# Side-chain edits in a minibinder against a Campylobacter concisus DUF1311 protein

The starting design is a 74-residue minibinder whose two helices lie against a largely helical surface of the DUF1311 domain-containing protein from Campylobacter concisus.

Target sequence: MKKLLTVVLFLNIALYGQTELTIATKECLKKASNTQDIEECISANQPKTEVQEIIENLKKKTPACKGISTLDMEECASIEEKVYDEILNKEYKEAMNGLKVQKIKNNLKDAQRKWIAYRDAKCIAEHPLPMYNNTETLGHSYCLINTIKQRAEELANIVENLEYYNRFTFLDKE

Starting binder sequence: SIFFKENMKQLIHNFALLVEAVEEFEEDIEDGSPEEIKKKLLIIIVVKKFIVKLKKKLMKMKKRRDDDDDDDDD

In silico complex, binder last:
């Protein structure tokens, strides 16, 4: 295929900006027999997201991220938690400002309160406080991070579909 | 939303990556025994099936976004 190579005359920028097929990924694909095998092969070579780049840059400025103690690692993980918490709060605020049907707004507010309780209970149950003799160094911290990230995605989906939810004006009659 | 944008970026990346892999496998197909060539063809078929799935998913996501941006006020 000559088309891509012609563009590369420049300066390799087009190839750089699009993909990078590693030897490891190529070898993995040569063994694939179904679509799930292909998903596994490419999962390790994903581009960093904009949020991940922000988190990485913040971690570079944080001395604890260069440490190996449990306290250092937890402090470093807290950066990621705070970023996703800020995103979650932004999406929640956008949803509440954008929803026009009061009954839906009330139900979302109630759901968010219950979600906070769920998050805290889940992460304590799955990862008891690490200061005892059962320390998964980062288990509780990443439980919080992953749970907050998932909720932020759910709230963002509501924001993406405000037009749909705002059609249910009949719920406020009565 | 940033998550929808990230999901689209990931799909575009995976699509381009797999297209490049197929092109390289097709250029290498002439080398080898008949059994090796047959195995290479089977791998290419599997990867191409996955590429088609990704393309359909991408088109579906783009269509959903365009419909949301439309002029239908009421």

All structures and binding effects here are computed predictions, not measurements.

The binder's first helix supplies most of the interface. Phe3 rests against target Ile87, Ala152, Glu153 and Ala156, Asn14 hydrogen-bonds to target Gln46, and Leu17, Leu18 and Phe25 cover a stretch that includes target Leu21, Leu29 and Ile42. From the second helix, Val46, Val47 and Phe50 gather around target Ile38. This design is the first reference, the running best against which a variant is judged.

## 1. E24M and F25M

The model suggests that E24M with F25M lowers affinity. In the reference, binder Glu24 forms a salt bridge with target Lys26, and Phe25 lies against target Lys26, Leu29 and Lys30. Methionine offers neither the charge nor the ring, which may explain the loss, but the variant cannot be placed reliably on the target. Neither edit is kept.

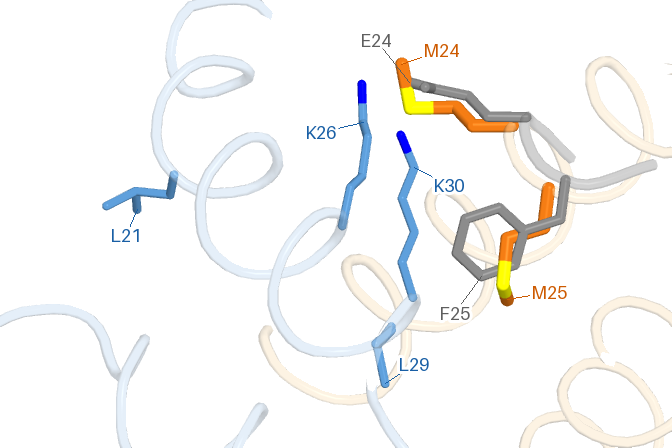
E24M and F25M near target Lys26, Leu29 and Lys30, with old side chains gray, new ones orange and target residues blue. In every panel, a dashed line is a polar contact in that particular model; a bond that most other predictions lack is treated as absent in the text.

## 2. E6W and N14I

With E6W and N14I, predicted binding suffers. Binder Glu6 originally touches target Thr49, while Asn14 meets target Ile42 and bonds to Gln46. Isoleucine cannot make that hydrogen bond, and tryptophan may be too bulky beside the target loop, though the new binding arrangement is too uncertain to tell. The reference stands.

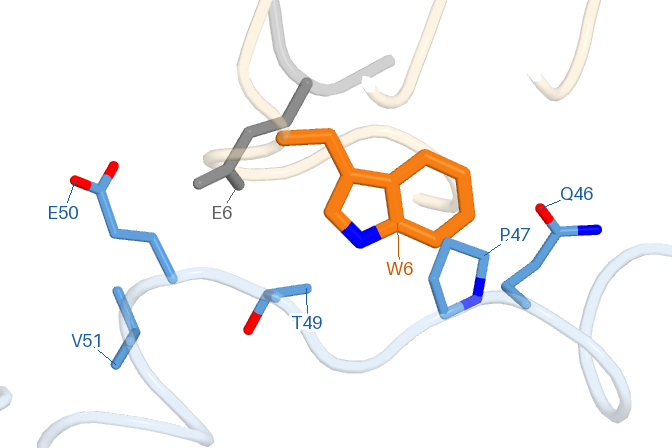
E6W beside target Thr49, Glu50 and Val51.

## 3. N7R and F50Y

The N7R and F50Y variant is predicted to bind tighter than the reference. Binder Asn7 has no steady partner, whereas Arg7 forms a salt bridge with target Glu160. Binder Tyr50 keeps the ring against target Thr35, Ile38 and Glu39, leaves Ile42 and adds a hydrogen bond to Glu39. Either new link to an acidic residue could outweigh binder Gln10's lost bond to target Gln46. Both edits carry forward.

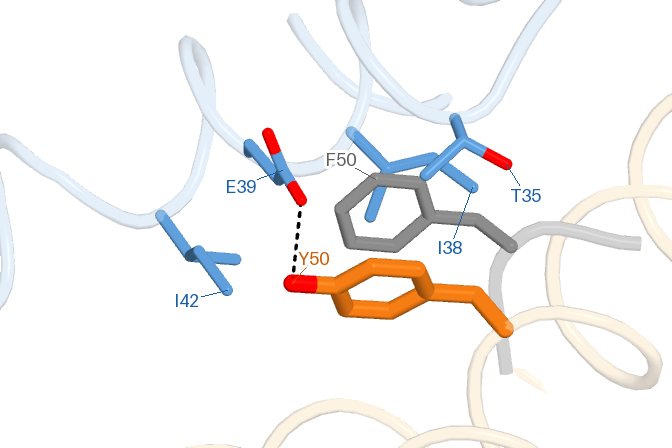
F50Y among target Thr35, Ile38, Glu39 and Ile42.

## 4. E6D

When it comes to E6D, modelled binding gets better. The shorter binder residue still touches target Thr49 and now also meets Glu50, hydrogen-bonding to its backbone. That bond, along with a new contact between binder Ile2 and target Ile87, apparently offsets bringing two negative charges close. Asp6 is kept.

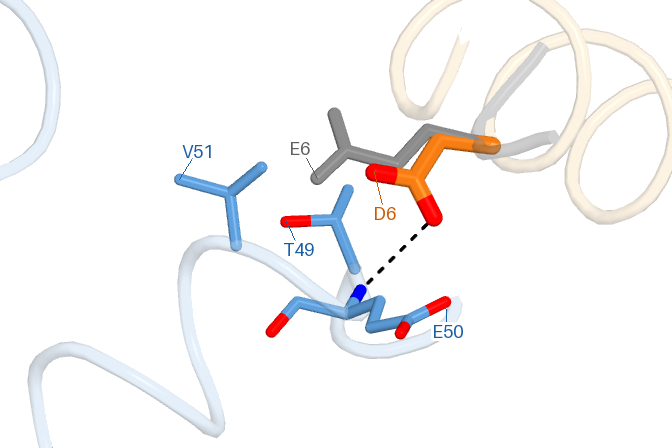
E6D beside target Thr49, Glu50 and Val51.

## 5. F3I

The F3I variant is expected to roughly keep the reference's affinity. Like the ring it replaces, binder Ile3 contacts target Ile87, Ala152, Glu153 and Ala156, suggesting that this site does not require an aromatic group. Binder Arg7 trades its salt bridge for a hydrogen bond to target Asn157. The reference retains Phe3.

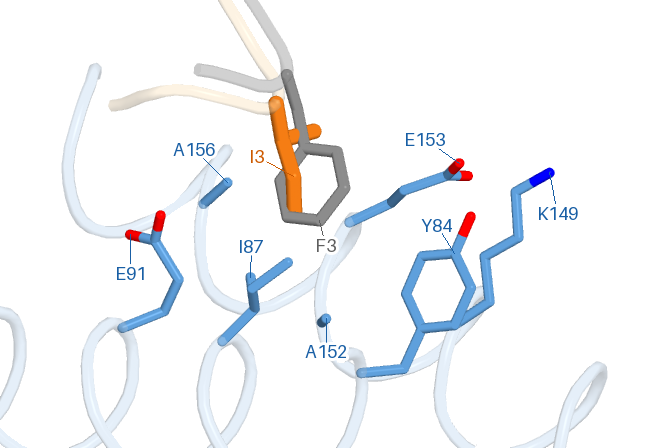
F3I among target Ile87, Ala152, Glu153 and Ala156.

## 6. F3Y and Y50L

The model suggests that F3Y with Y50L leaves affinity far lower. Binder Tyr3 keeps the partners of Phe3, but Leu50 only grazes target Ile38 and Ile42, the bond to Glu39 disappears, and the binder shifts. Losing the ring and hydroxyl at position 50 is a plausible cause, although a hydroxyl at the partly nonpolar position 3 site may also cost something. Both edits are dropped.

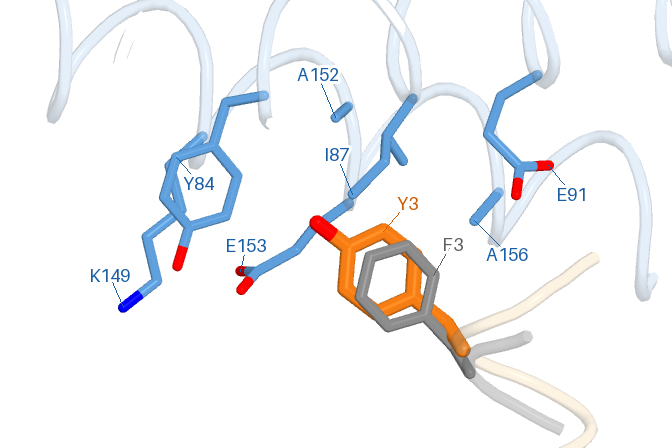
F3Y among target Ile87, Ala152, Glu153 and Ala156.

## 7. F3I and D28E

With F3I and D28E, predicted binding is essentially unaffected. Binder Ile3 again preserves the contacts of Phe3. Unlike Asp28, the longer Glu28 forms salt bridges with target Lys26 and Lys30. Since F3I alone is also neutral, these seem to add little, perhaps because water competes for the charges. The reference is unchanged.

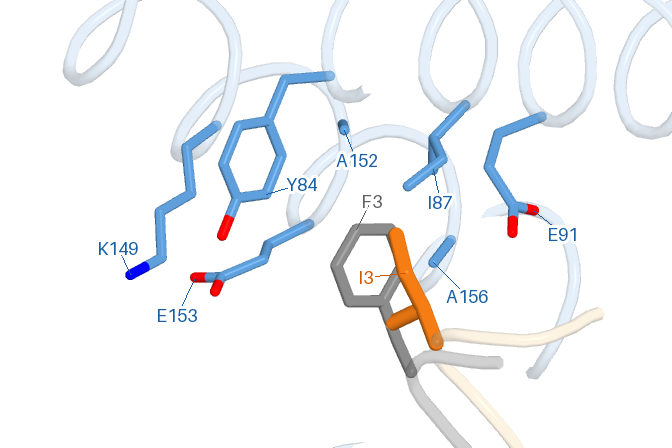
F3I with target Ile87, Glu91, Ala152 and Ala156.

## 8. E24D and I43S

Against the reference, the E24D and I43S variant binds tighter in the model. Binder Asp24 preserves the salt bridge to target Lys26. Ser43 touches target Lys30 as isoleucine does and adds a hydrogen bond to the backbone of target Leu29, so a small polar group may suit this spot. Binder His13 and Leu17 also gain contacts with target Asn45, while Leu17 and Glu20 leave target Leu21. The edits' effects cannot be separated, and both carry forward.

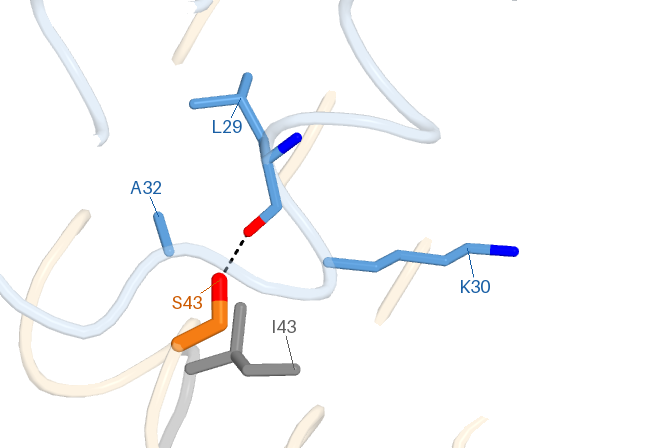
I43S beside target Leu29, Lys30 and Ala32.

## 9. Q10S and L17P

The Q10S and L17P variant is expected to lose a great deal of affinity. Binder Ser10 hydrogen-bonds to target Gln46, which Gln10 only brushes. Pro17, however, gives up leucine's contacts with target Thr25 and Asn45 and scarcely reaches Leu29. Proline lacks a backbone amide hydrogen and probably disrupts the first helix. Neither edit is kept.

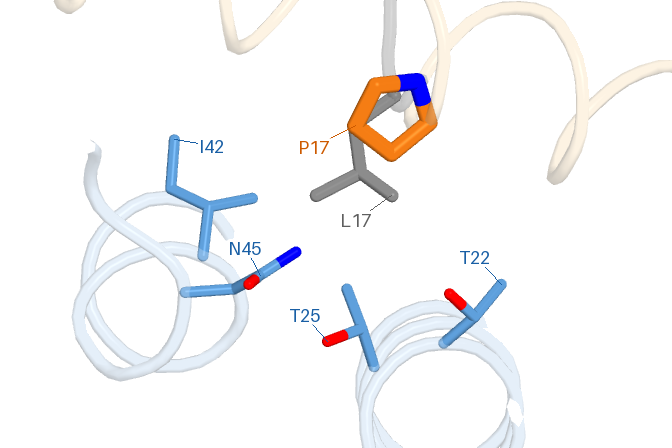
L17P near target Thr22, Thr25, Ile42 and Asn45.

## 10. N14M and A21W

The model puts affinity much lower after N14M and A21W. Binder Met14 touches target Ile42 and Gln46 but lacks asparagine's hydrogen bond. Trp21 spreads over target Leu21, Lys26, Leu29 and Lys30, where alanine makes little contact, while binder His13 and Leu17 lose interactions with target Asn45. The lost bond or crowding by the large ring could outweigh the added contact. The reference stands.

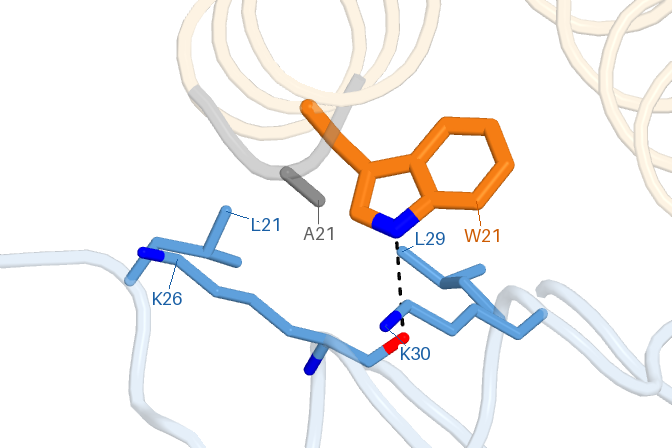
A21W among target Leu21, Lys26, Leu29 and Lys30.

## 11. L42I

With L42I, computed binding stays about the same. Binder Ile42 rests against target Ser33, which leucine only skims. A nonpolar contact with a small polar residue probably offers little, and the edit is not retained.

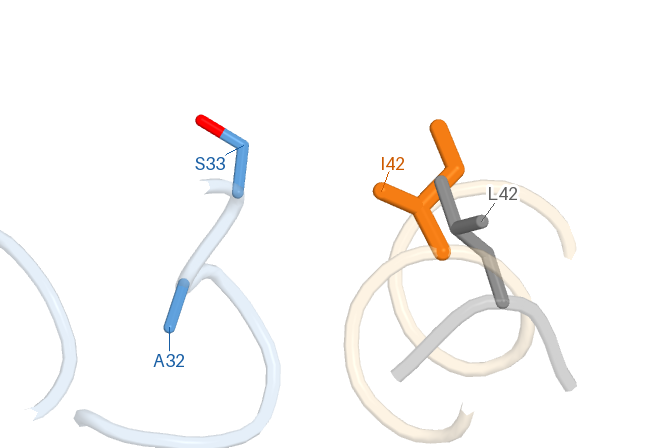
L42I beside target Ala32 and Ser33.

## 12. F3I and Q10V

The F3I and Q10V variant is predicted to bind more tightly than the reference. Binder Ile3 adds target Glu91 to the partners of Phe3, and Val10 settles against the nonpolar ring of target Pro47, which glutamine hardly reaches. Binder Ser1, Asp6 and Arg7 gain hydrogen bonds to target Glu91, the Val51 backbone and Asn157, respectively. The earlier neutrality of F3I points toward Val10, but that comparison used a different reference. Both edits carry forward.

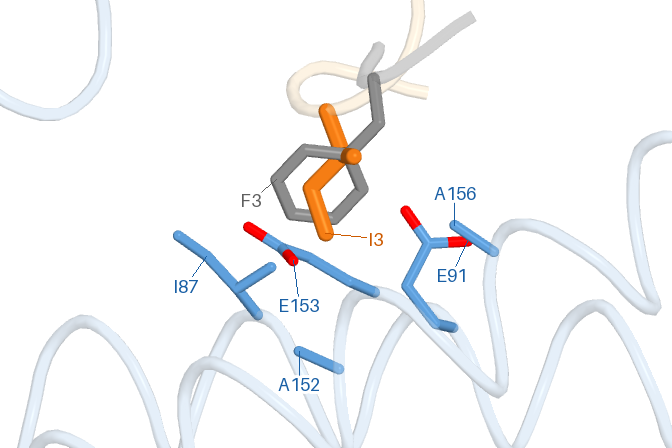
F3I among target Ile87, Glu91, Ala152, Glu153 and Ala156.

## 13. A21I and R64M

As for A21I with R64M, modelled binding gets worse. Binder Ile21, like alanine, makes only glancing contact with target Leu29. Met64 lies against target Tyr164, giving up arginine's hydrogen bond to the target Glu160 backbone. The binder shifts and loses bonds to target Asn45 and Asn157, possibly through added bulk at position 21 or the missing anchor at 64. Both edits are dropped.

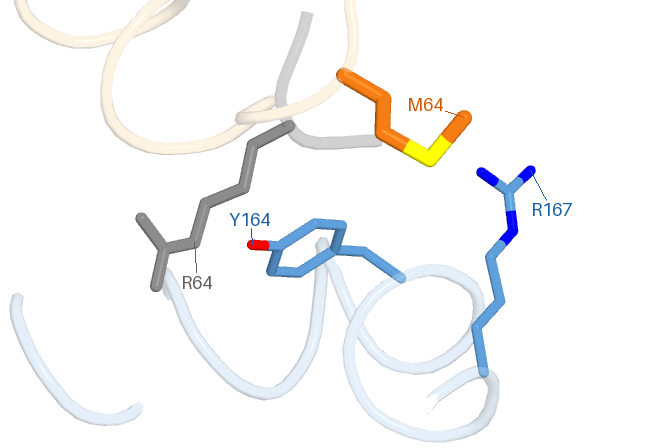
R64M near target Tyr164 and Arg167, with the old binder laid onto the new pose.

## 14. V46R and M61Q

The V46R and M61Q variant is expected to lose affinity sharply. Binder Val46 contacts target Ser33, Asn34 and Ile38, whereas Arg46 keeps only Ser33, and binder Val47 also leaves target Ile38. Position 61 has no steady contact before or after, so disrupted hydrophobic packing is the likelier cause. The reference is unchanged.

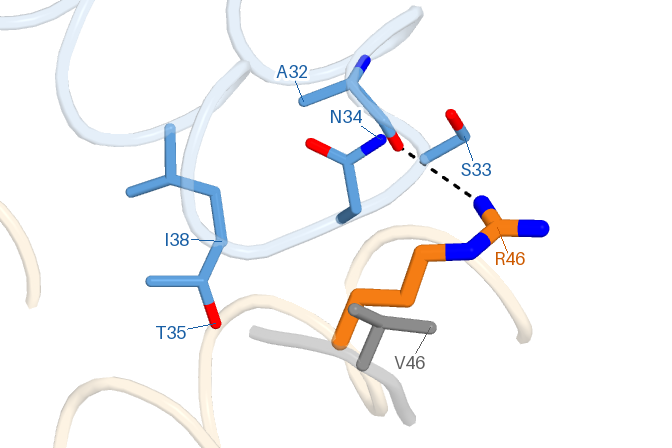
V46R near target Ser33, Asn34 and Ile38.

## 15. V46R and D68L

The model suggests that V46R with D68L leaves affinity lower. Binder Arg46 again loses target Asn34 and Ile38, though it now hydrogen-bonds to the target Ala32 backbone, which may soften the loss. Neither Asp68 nor Leu68 steadily engages the target, again casting suspicion on the arginine. Neither edit is kept.

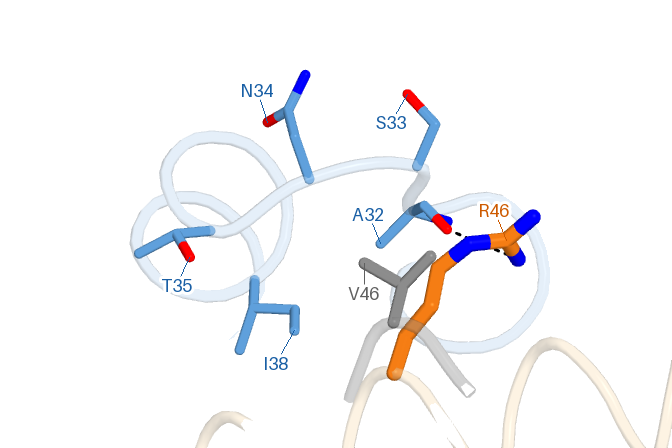
V46R near target Ala32, Ser33, Asn34 and Ile38.

## The final design and what the target wants

The best design is variant 12, carrying F3I, E6D, N7R, Q10V, E24D, I43S and F50Y. It is predicted to bind far better than the start, with a confidently modelled interface.

Final binder sequence: SIIFKDRMKVLIHNFALLVEAVEDFEEDIEDGSPEEIKKKLLSIIVVKKYIVKLKKKLMKMKKRRDDDDDDDDD

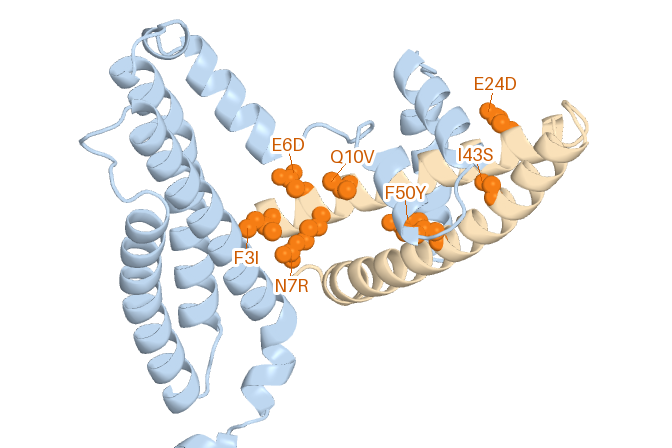
The final complex, with the target pale blue, the binder pale orange and side chains that differ from the start as orange spheres.

The predictions favor nonpolar anchors along the binder: isoleucine or phenylalanine at 3 against target Ile87 and Ala156, valine at 10 against target Pro47, Leu18 and Phe25 over target Leu29, and Val46 and Val47 around target Ile38. Tyrosine at 50 both covers target Ile38 and bonds to Glu39.

Around these, they favor short side chains that bond to target backbone, namely binder Asp6 and Ser43. Binder Arg7, His13, Asn14 and Arg64 supply further hydrogen bonds, and an acid at 24 pairs with target Lys26.

Although the evidence comes from paired edits, the predictions argue against proline at binder position 17, bulky residues at 21, arginine at 46, leucine at 50 and nonpolar replacements for Asn14. Extra contacts alone do not ensure better predicted binding, especially when existing ones are displaced.